# Substitutions in a minibinder against a sigma-70 region 2 domain

The starting design was a 72-residue minibinder directed at an RNA polymerase sigma-70 region 2 domain-containing protein from Odoribacteraceae. All structures and outcomes described here were predicted by a model, and none was measured in an experiment.

Target sequence: MRDNERFIVDLNKKRETAWQQLYEEFYPALCTYAAKLTHDNVGVEDIVQEGMIGLWDSSLQFPNVKSLAGWLYKAVYNRALNMIRDRDNARRLLGNYTSGISLNCGLVLI

Starting design: MIEELKRVADKFINGEGVSEDELREVFRKFFKEVPDEDFFAAMHEVLVFFADRGSERLLEIFFSVSDEVMNE

This is the structural model for those sequences.
Amino acid sequence: MRDNERFIVDLNKKRETAWQQLYEEFYPALCTYAAKLTHDNVGVEDIVQEGMIGLWDSSLQFPNVKSLAGWLYKAVYNRALNMIRDRDNARRLLGNYTSGISLNCGLVLI
Amino acid sequence: MIEELKRVADKFINGEGVSEDELREVFRKFFKEVPDEDFFAAMHEVLVFFADRGSERLLEIFFSVSDEVMNE
């Protein structure tokens, strides 16, 4: 009997030992992945932890390790995407503001 | 298998004659043929490769195919 089958059964039952194994196996990899998605390591641990908390709070049942991995990486991707979009929007607004100030040096009358 | 997938994905994002349908076929083959015991490492390597490319399109297609295969 493969360890993955026992792991999935225990994870679906929300057993703490399976949760610990999930962290040990997935957390470092997911953090590396999220850092590459965002090109930054700020907030990466939060993204990964929020994805894993989403798993714990869900009623999802995984038939196998493949479906679990797919779900986790997708959850991290979606959260990282939101972070990137929020950061890009903030940088765009900041850039527009500083460009407007530069173009309107007379406005800096102040 | 992973090398072929990476090569096809690079061609797709570079516009080098790979259609989305061809890309989806390669992804489907990956999900069906990678053994469960190798799946974590293989999936991680592929997704990091796509993340390094900065291609949301590759990632979204990959997850779409994953959903299709897992619902079979």

The binder sat with its helices 3 and 4 against a mostly helical surface. Along helix 3, Met43, His44 and Leu47 met the target's Tyr73, Val48 and Ala51 lay against the target's Tyr33 and Lys36, and Asp52 formed a salt bridge with that lysine. On helix 4, Phe63 rested against the target's Tyr73, Lys74 and Tyr77. The target's Lys66 was held by the binder's Asp36 and by backbone hydrogen bonds involving its Phe31 and Val34.

Each mutant was built on, and compared with, the running best, which was initially the starting design. Substitutions always refer to the binder.

## Helix 3 and its neighbours

E37S was predicted to be tolerated, with essentially no change, and was not kept. The binder's Glu37, early in helix 3, had only grazed the target's Asn4, and serine made no lasting contact. There was apparently little to lose.

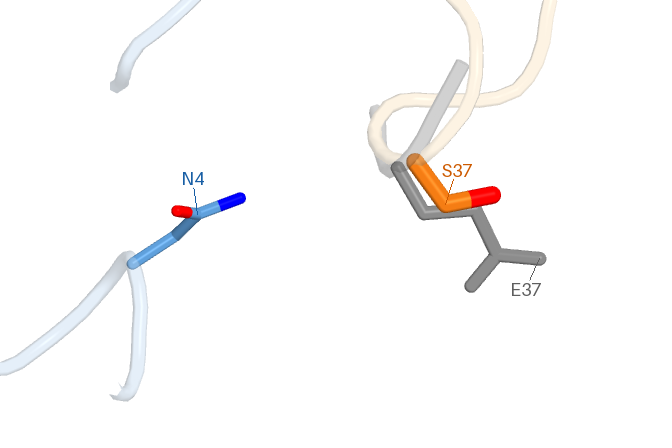
E37S near the target's Asn4, with the old side chain in gray, the new one in orange and target residues in blue. The close-ups each come from a single predicted structure, whose polar contacts are dashed; only those that persist from model to model count as bonds in the text.

The pair H44L/E60M was also predicted to be tolerated, leaving the running best in place. On helix 3, leucine gave up histidine's hydrogen bond to the target's Tyr73 but still packed against that ring and Ala29, and reached Tyr33. On helix 4, methionine lost glutamate's hydrogen bond and packing with the target's Tyr77. New packing may have offset the lost polar contacts.

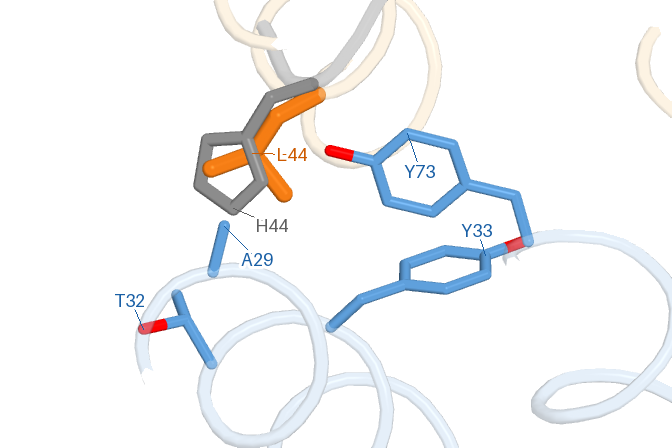
H44L with the target's Ala29, Thr32, Tyr33 and Tyr73.

For E25R, on helix 2, the expected affinity stayed about the same, and the substitution was dropped. Neither side chain engaged the target steadily, which probably explains why reversing the charge mattered so little.

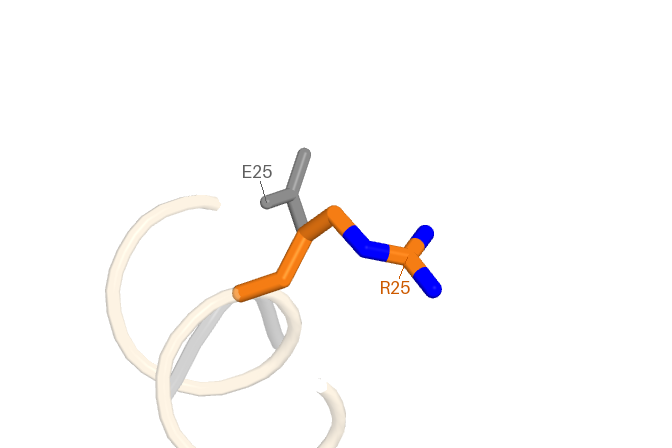
E25R, with no target residue near enough to be drawn.

## Around the target's Lys36, Tyr73 and Tyr77

D52S/E56D/E60V was expected to reduce affinity. Serine at the end of helix 3 could not replace the salt bridge to the target's Lys36. On helix 4, the shorter Asp56 only brushed the target's Tyr77 and Leu81, and Val60 could not hydrogen-bond to that tyrosine. Since the mutant carrying E60M had been tolerated, the lost salt bridge was a plausible cause, though it was not isolated.

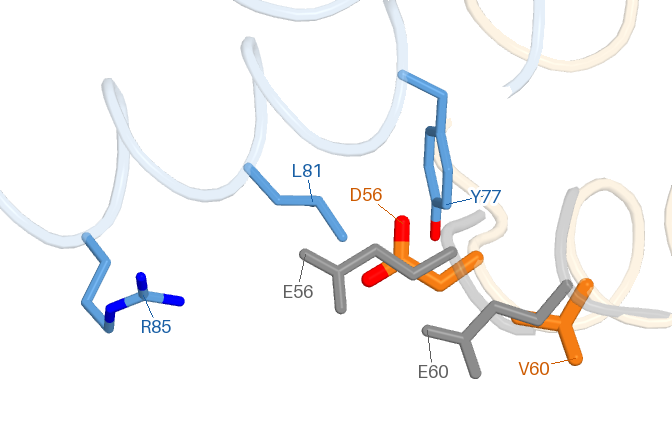
E56D/E60V with the target's Tyr77, Leu81 and Arg85.

H44V/E56W/E60F was predicted to be severely damaging. The model could not place this mutant with confidence, so its contacts were unknown. A short, branched valine had replaced the histidine bonded to the target's Tyr73, and large rings had replaced the glutamates beside the target's Leu81 and Tyr77. Either poor filling or crowding could have been responsible.

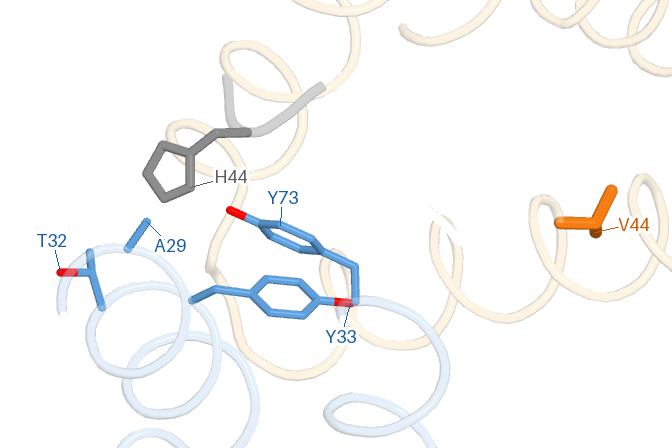
H44V, overlaid on the earlier design's pose, with the target's Ala29, Thr32, Tyr33 and Tyr73.

With L47E/D52E/L59R, affinity was expected to fall sharply, and again no reliable pose emerged. The binder's Leu47 had packed against the target's Tyr33 and Tyr73, and its Leu59 against Tyr77. Charged groups are costly to shield from water, so placing them among these rings seemed a likelier problem than lengthening the acid that faced the target's Lys36.

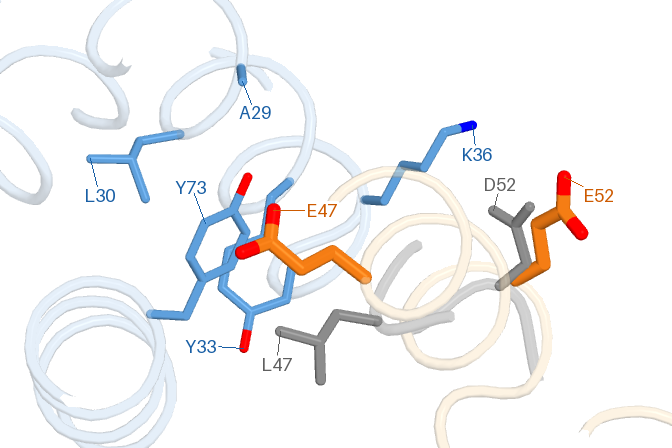
L47E/D52E, overlaid on the earlier design's pose, with the target's Ala29, Leu30, Tyr33, Lys36 and Tyr73.

The prediction for F31W/D52K was damaging. The binder moved to a different pose, losing both the backbone hydrogen bond from position 31 on helix 2 to the target's Lys66 and the salt bridge from position 52. Repulsion between the new lysine and the target's Lys36 may have contributed, as may the bulkier tryptophan.

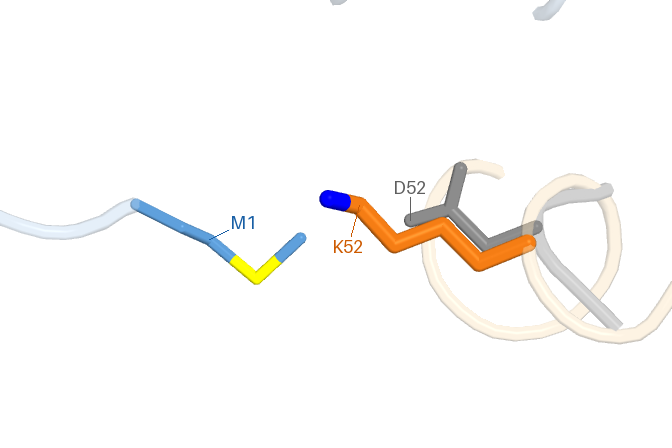
D52K, with the old binder overlaid on the new pose and the target's Met1 drawn.

E37M/L47Y was expected to reduce affinity. The binder's Met37 made no stable contact, and its Tyr47 only skimmed the target's Tyr73, where leucine had packed against both Tyr33 and Tyr73. The binder's Met43 also lost the target's Ala69 and Gly70. Position 37 had already accepted serine, so a poor fit of the larger ring was the more likely explanation.

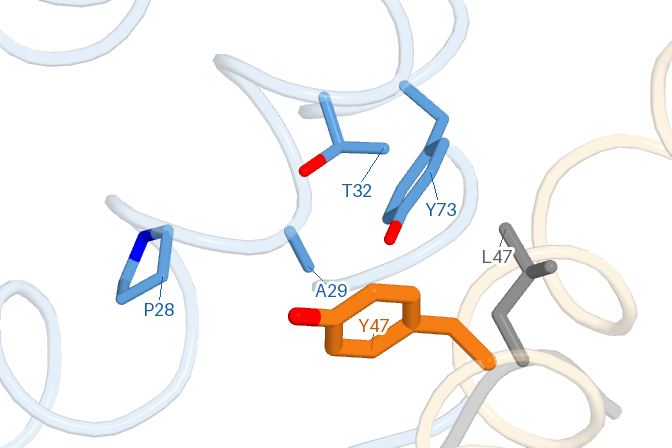
L47Y, with the old binder overlaid on the new pose, beside the target's Pro28, Ala29, Thr32 and Tyr73.

## The binder's Phe39 and Phe63

F31L/E37A/F63N was predicted to be damaging. Leucine kept the backbone hydrogen bond to the target's Lys66, and Ala37 gave up only a marginal contact. The larger change was on helix 4, where phenylalanine had covered the target's Tyr73, Lys74 and Tyr77 and the small, polar asparagine scarcely reached Tyr77. New packing elsewhere apparently did not compensate.

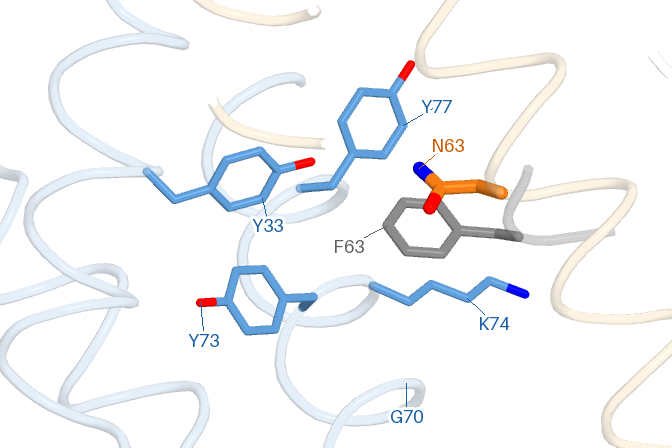
F63N with the target's Tyr33, Gly70, Tyr73, Lys74 and Tyr77.

Lower affinity was expected for F39D/M43Y/H44M, all on helix 3. The binder's Asp39 gained a hydrogen bond to the backbone of the target's Lys66, and its Tyr43 added packing on that lysine. However, Met44 lacked the hydrogen bond to the target's Tyr73, and the binder's Asp36 lost its salt bridge. Extra contacts at the substituted positions did not guarantee a better design.

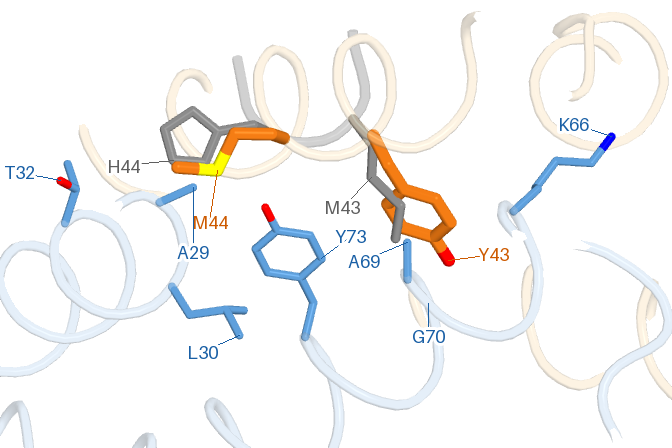
M43Y/H44M with the target's Ala29, Leu30, Thr32, Lys66, Ala69, Gly70 and Tyr73.

E56S, on helix 4, was predicted to be tolerated but brought no gain and was not adopted. Serine lost glutamate's packing against the target's Leu81 and only grazed Tyr77, suggesting that this peripheral contact contributed little.

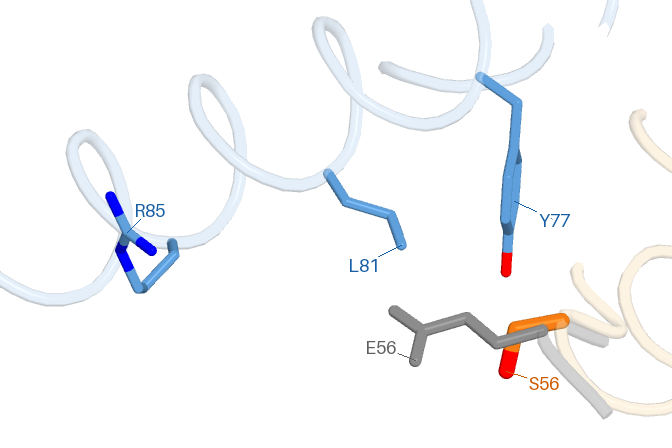
E56S with the target's Tyr77, Leu81 and Arg85.

P35K/L47A/F63V was expected to reduce affinity. Position 35, in the loop before helix 3, stayed clear of the target, and Ala47 still touched the target's Tyr33 and Tyr73. Valine at 63, however, kept only a faint contact with the target's Lys74, and the binder's Asp36 lost its salt bridge. Shrinking both hydrophobic side chains probably left the interface underfilled.

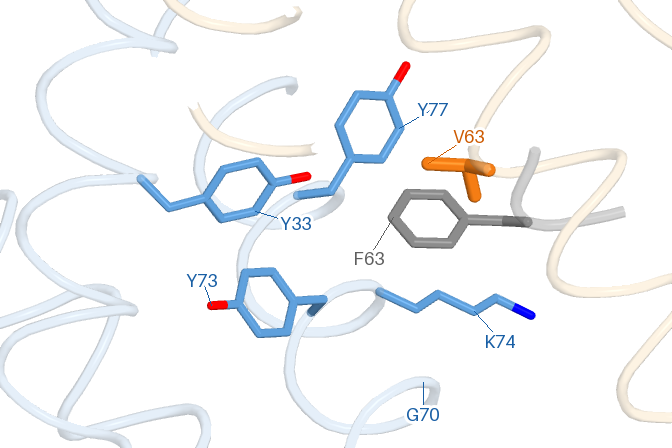
F63V with the target's Tyr33, Gly70, Tyr73, Lys74 and Tyr77.

The combination E37K/F63M was predicted to be damaging. The binder's Lys37 brushed the target's Asn4 as glutamate had, and its Met63 met the same partners as phenylalanine, although some packing disappeared at positions 48, 51 and 56. A flat, rigid ring may seat helix 4 better than a flexible chain, but the charge reversal could also have mattered.

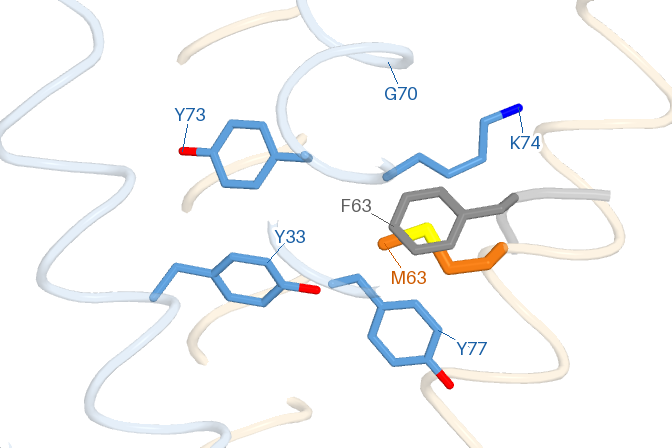
F63M with the target's Tyr33, Gly70, Tyr73, Lys74 and Tyr77.

V34I/F39L/E56D was likewise expected to reduce affinity. The binder's Leu39 still packed against the target's Lys66, but Ile34 in the loop lost the backbone hydrogen bond to it, and Asp56 loosened from the target's Leu81. Because position 56 had accepted serine, the changes around the lysine were the stronger suspects.

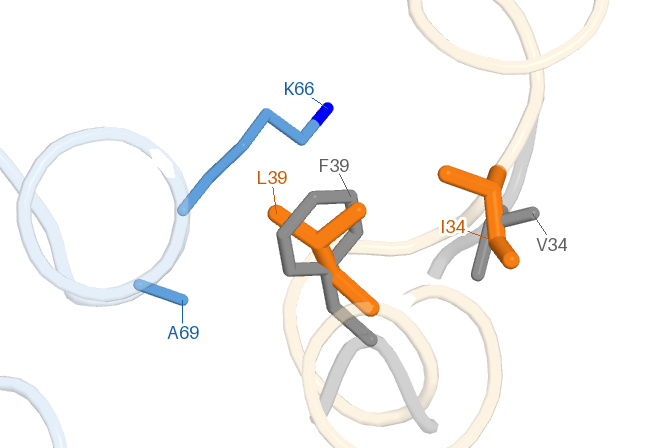
V34I/F39L with the target's Lys66 and Ala69.

## The inner face of helix 4

S66H was expected to enhance affinity and became the running best. The binder's Ser66 had made no steady contact, whereas histidine hydrogen-bonded to the backbone of the target's Lys66 and packed against its Ser67 and Gly70. The binder's Asp36 also gained packing on the target's Val65. Glycine leaves room for a ring to approach, and the longer, polar side chain appeared to exploit that space.

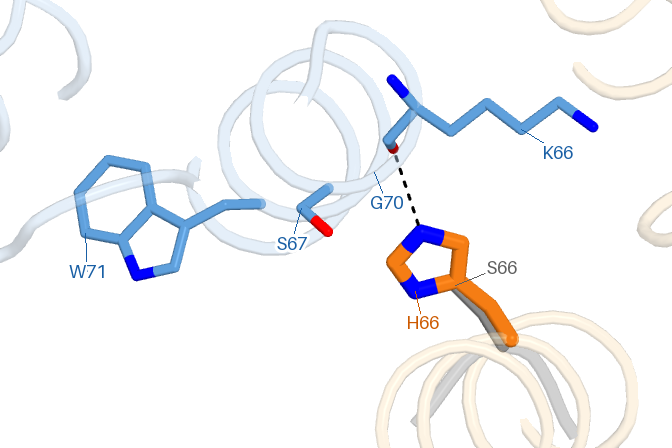
S66H with the target's Lys66, Ser67, Gly70 and Trp71.

Built on that design, F49H/L59H was predicted to be advantageous, and both substitutions were carried forward. Position 49 on helix 3 stayed off the target. The binder's His59 preserved leucine's packing against the target's Tyr77 and added packing and a hydrogen bond with Tyr33, while the binder's Glu60 let go of Tyr77. Histidine, both flat and polar, suits tyrosine neighbours, so it probably drove the gain, though it was not tested alone.

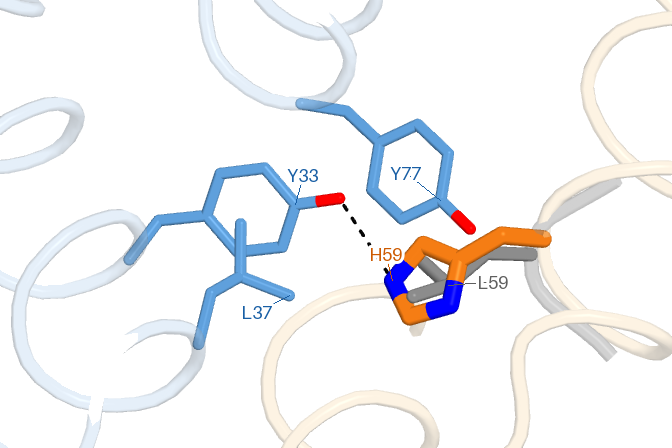
L59H with the target's Tyr33, Leu37 and Tyr77.

## The ends of helix 3

D36E was predicted to be highly damaging and was discarded. Aspartate at the start of helix 3 had packed against the target's Val65, but with glutamate the binder adopted another pose and this position lost contact. The contacts did not explain why so conservative a substitution had so large an effect.

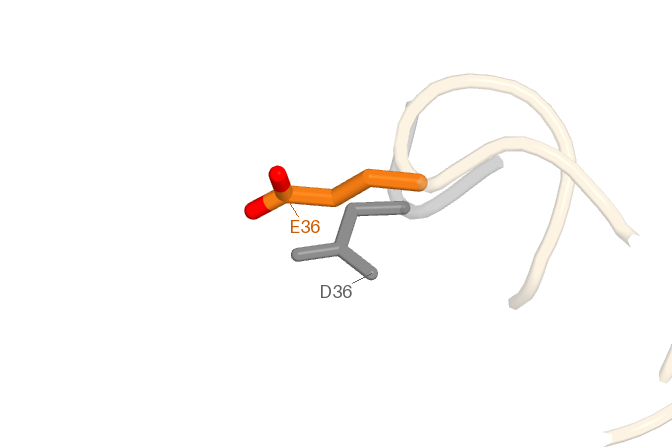
D36E, with the old binder overlaid on the new pose and no target residue near enough to be drawn.

V26L/D36E/F40A was expected to enhance affinity and took over as the running best. Here the binder's Glu36 packed against the target's Val65 and hydrogen-bonded to its backbone. The binder's Phe40 had by then been touching the target's Glu25, Phe26, Ala29 and Tyr73, of which alanine kept only Phe26, while the binder's Leu26 on helix 2 made no contact. Removing the ring may have let helix 3 settle so that glutamate fitted. Whatever the cause, the effect of D36E depended on the accompanying substitutions.

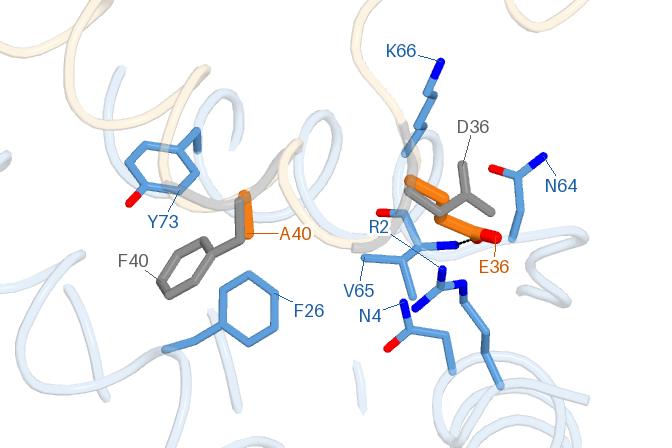
D36E/F40A with the target's Arg2, Asn4, Phe26, Asn64, Val65, Lys66 and Tyr73.

E37W/V48M was predicted to be tolerated, with no clear benefit, and was not kept. The binder's Glu37 now formed a salt bridge with the target's Arg2, which tryptophan traded for a glancing contact with Asn4. Met48 retained the target's Tyr33 and Lys36 and reached Thr32, but the binder's His44 and Asp52 each lost some packing. These changes may have cancelled out.

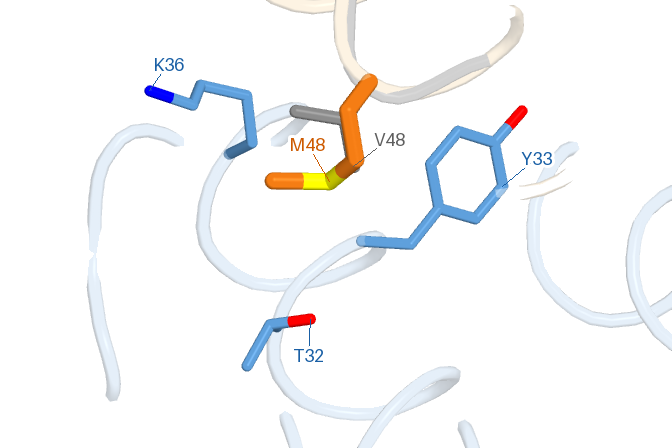
V48M with the target's Thr32, Tyr33 and Lys36.

## The interface as a whole

The best design overall carried V26L/D36E/F40A/F49H/L59H/S66H. It had a confidently modelled interface and was expected to bind far better than the starting design.

Final design: MIEELKRVADKFINGEGVSEDELRELFRKFFKEVPEEDFAAAMHEVLVHFADRGSERLHEIFFSVHDEVMNE

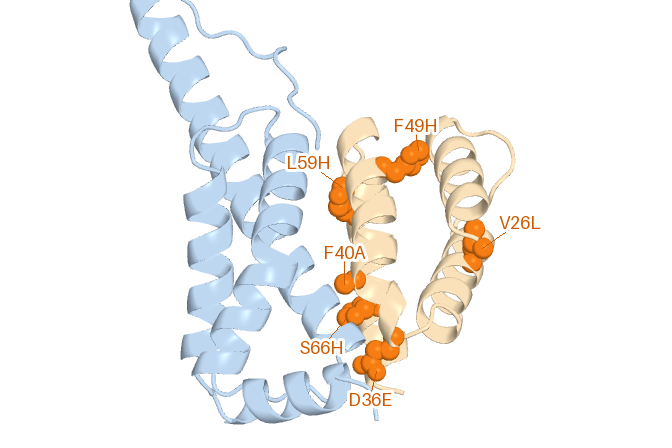
The final complex, with the target in pale blue, the binder in pale orange and the side chains that differ from the start as orange spheres.

The predictions favored a well-fitted, largely hydrophobic core against the target's Tyr33, Tyr73 and Tyr77, formed by the binder's Met43, Leu47 and Phe63. Every mutant that altered one of these fared worse, although always alongside other substitutions. Histidines that could both pack and hydrogen-bond were favored around this core: at binder position 59 against the target's Tyr33, and, most clearly, at position 66 against the backbone of the target's Lys66. The binder's His44 did the same with the target's Tyr73, though a mutant with leucine there was tolerated.

Toward the edges, the favored design kept the binder's Asp52 and Asp67 opposite the target's Lys36 and Lys74, and preserved the backbone hydrogen bonds from binder positions 31 and 34 to the target's Lys66. Binder positions 25, 37, 56 and 60 allowed some variation.

The predictions argued against putting charges among the tyrosines, changing the size of the binder's Leu47, removing its Phe63 ring or placing a positive charge opposite the target's Lys36. Glutamate at binder position 36 was favored only together with Ala40 and Leu26, and was best avoided on its own.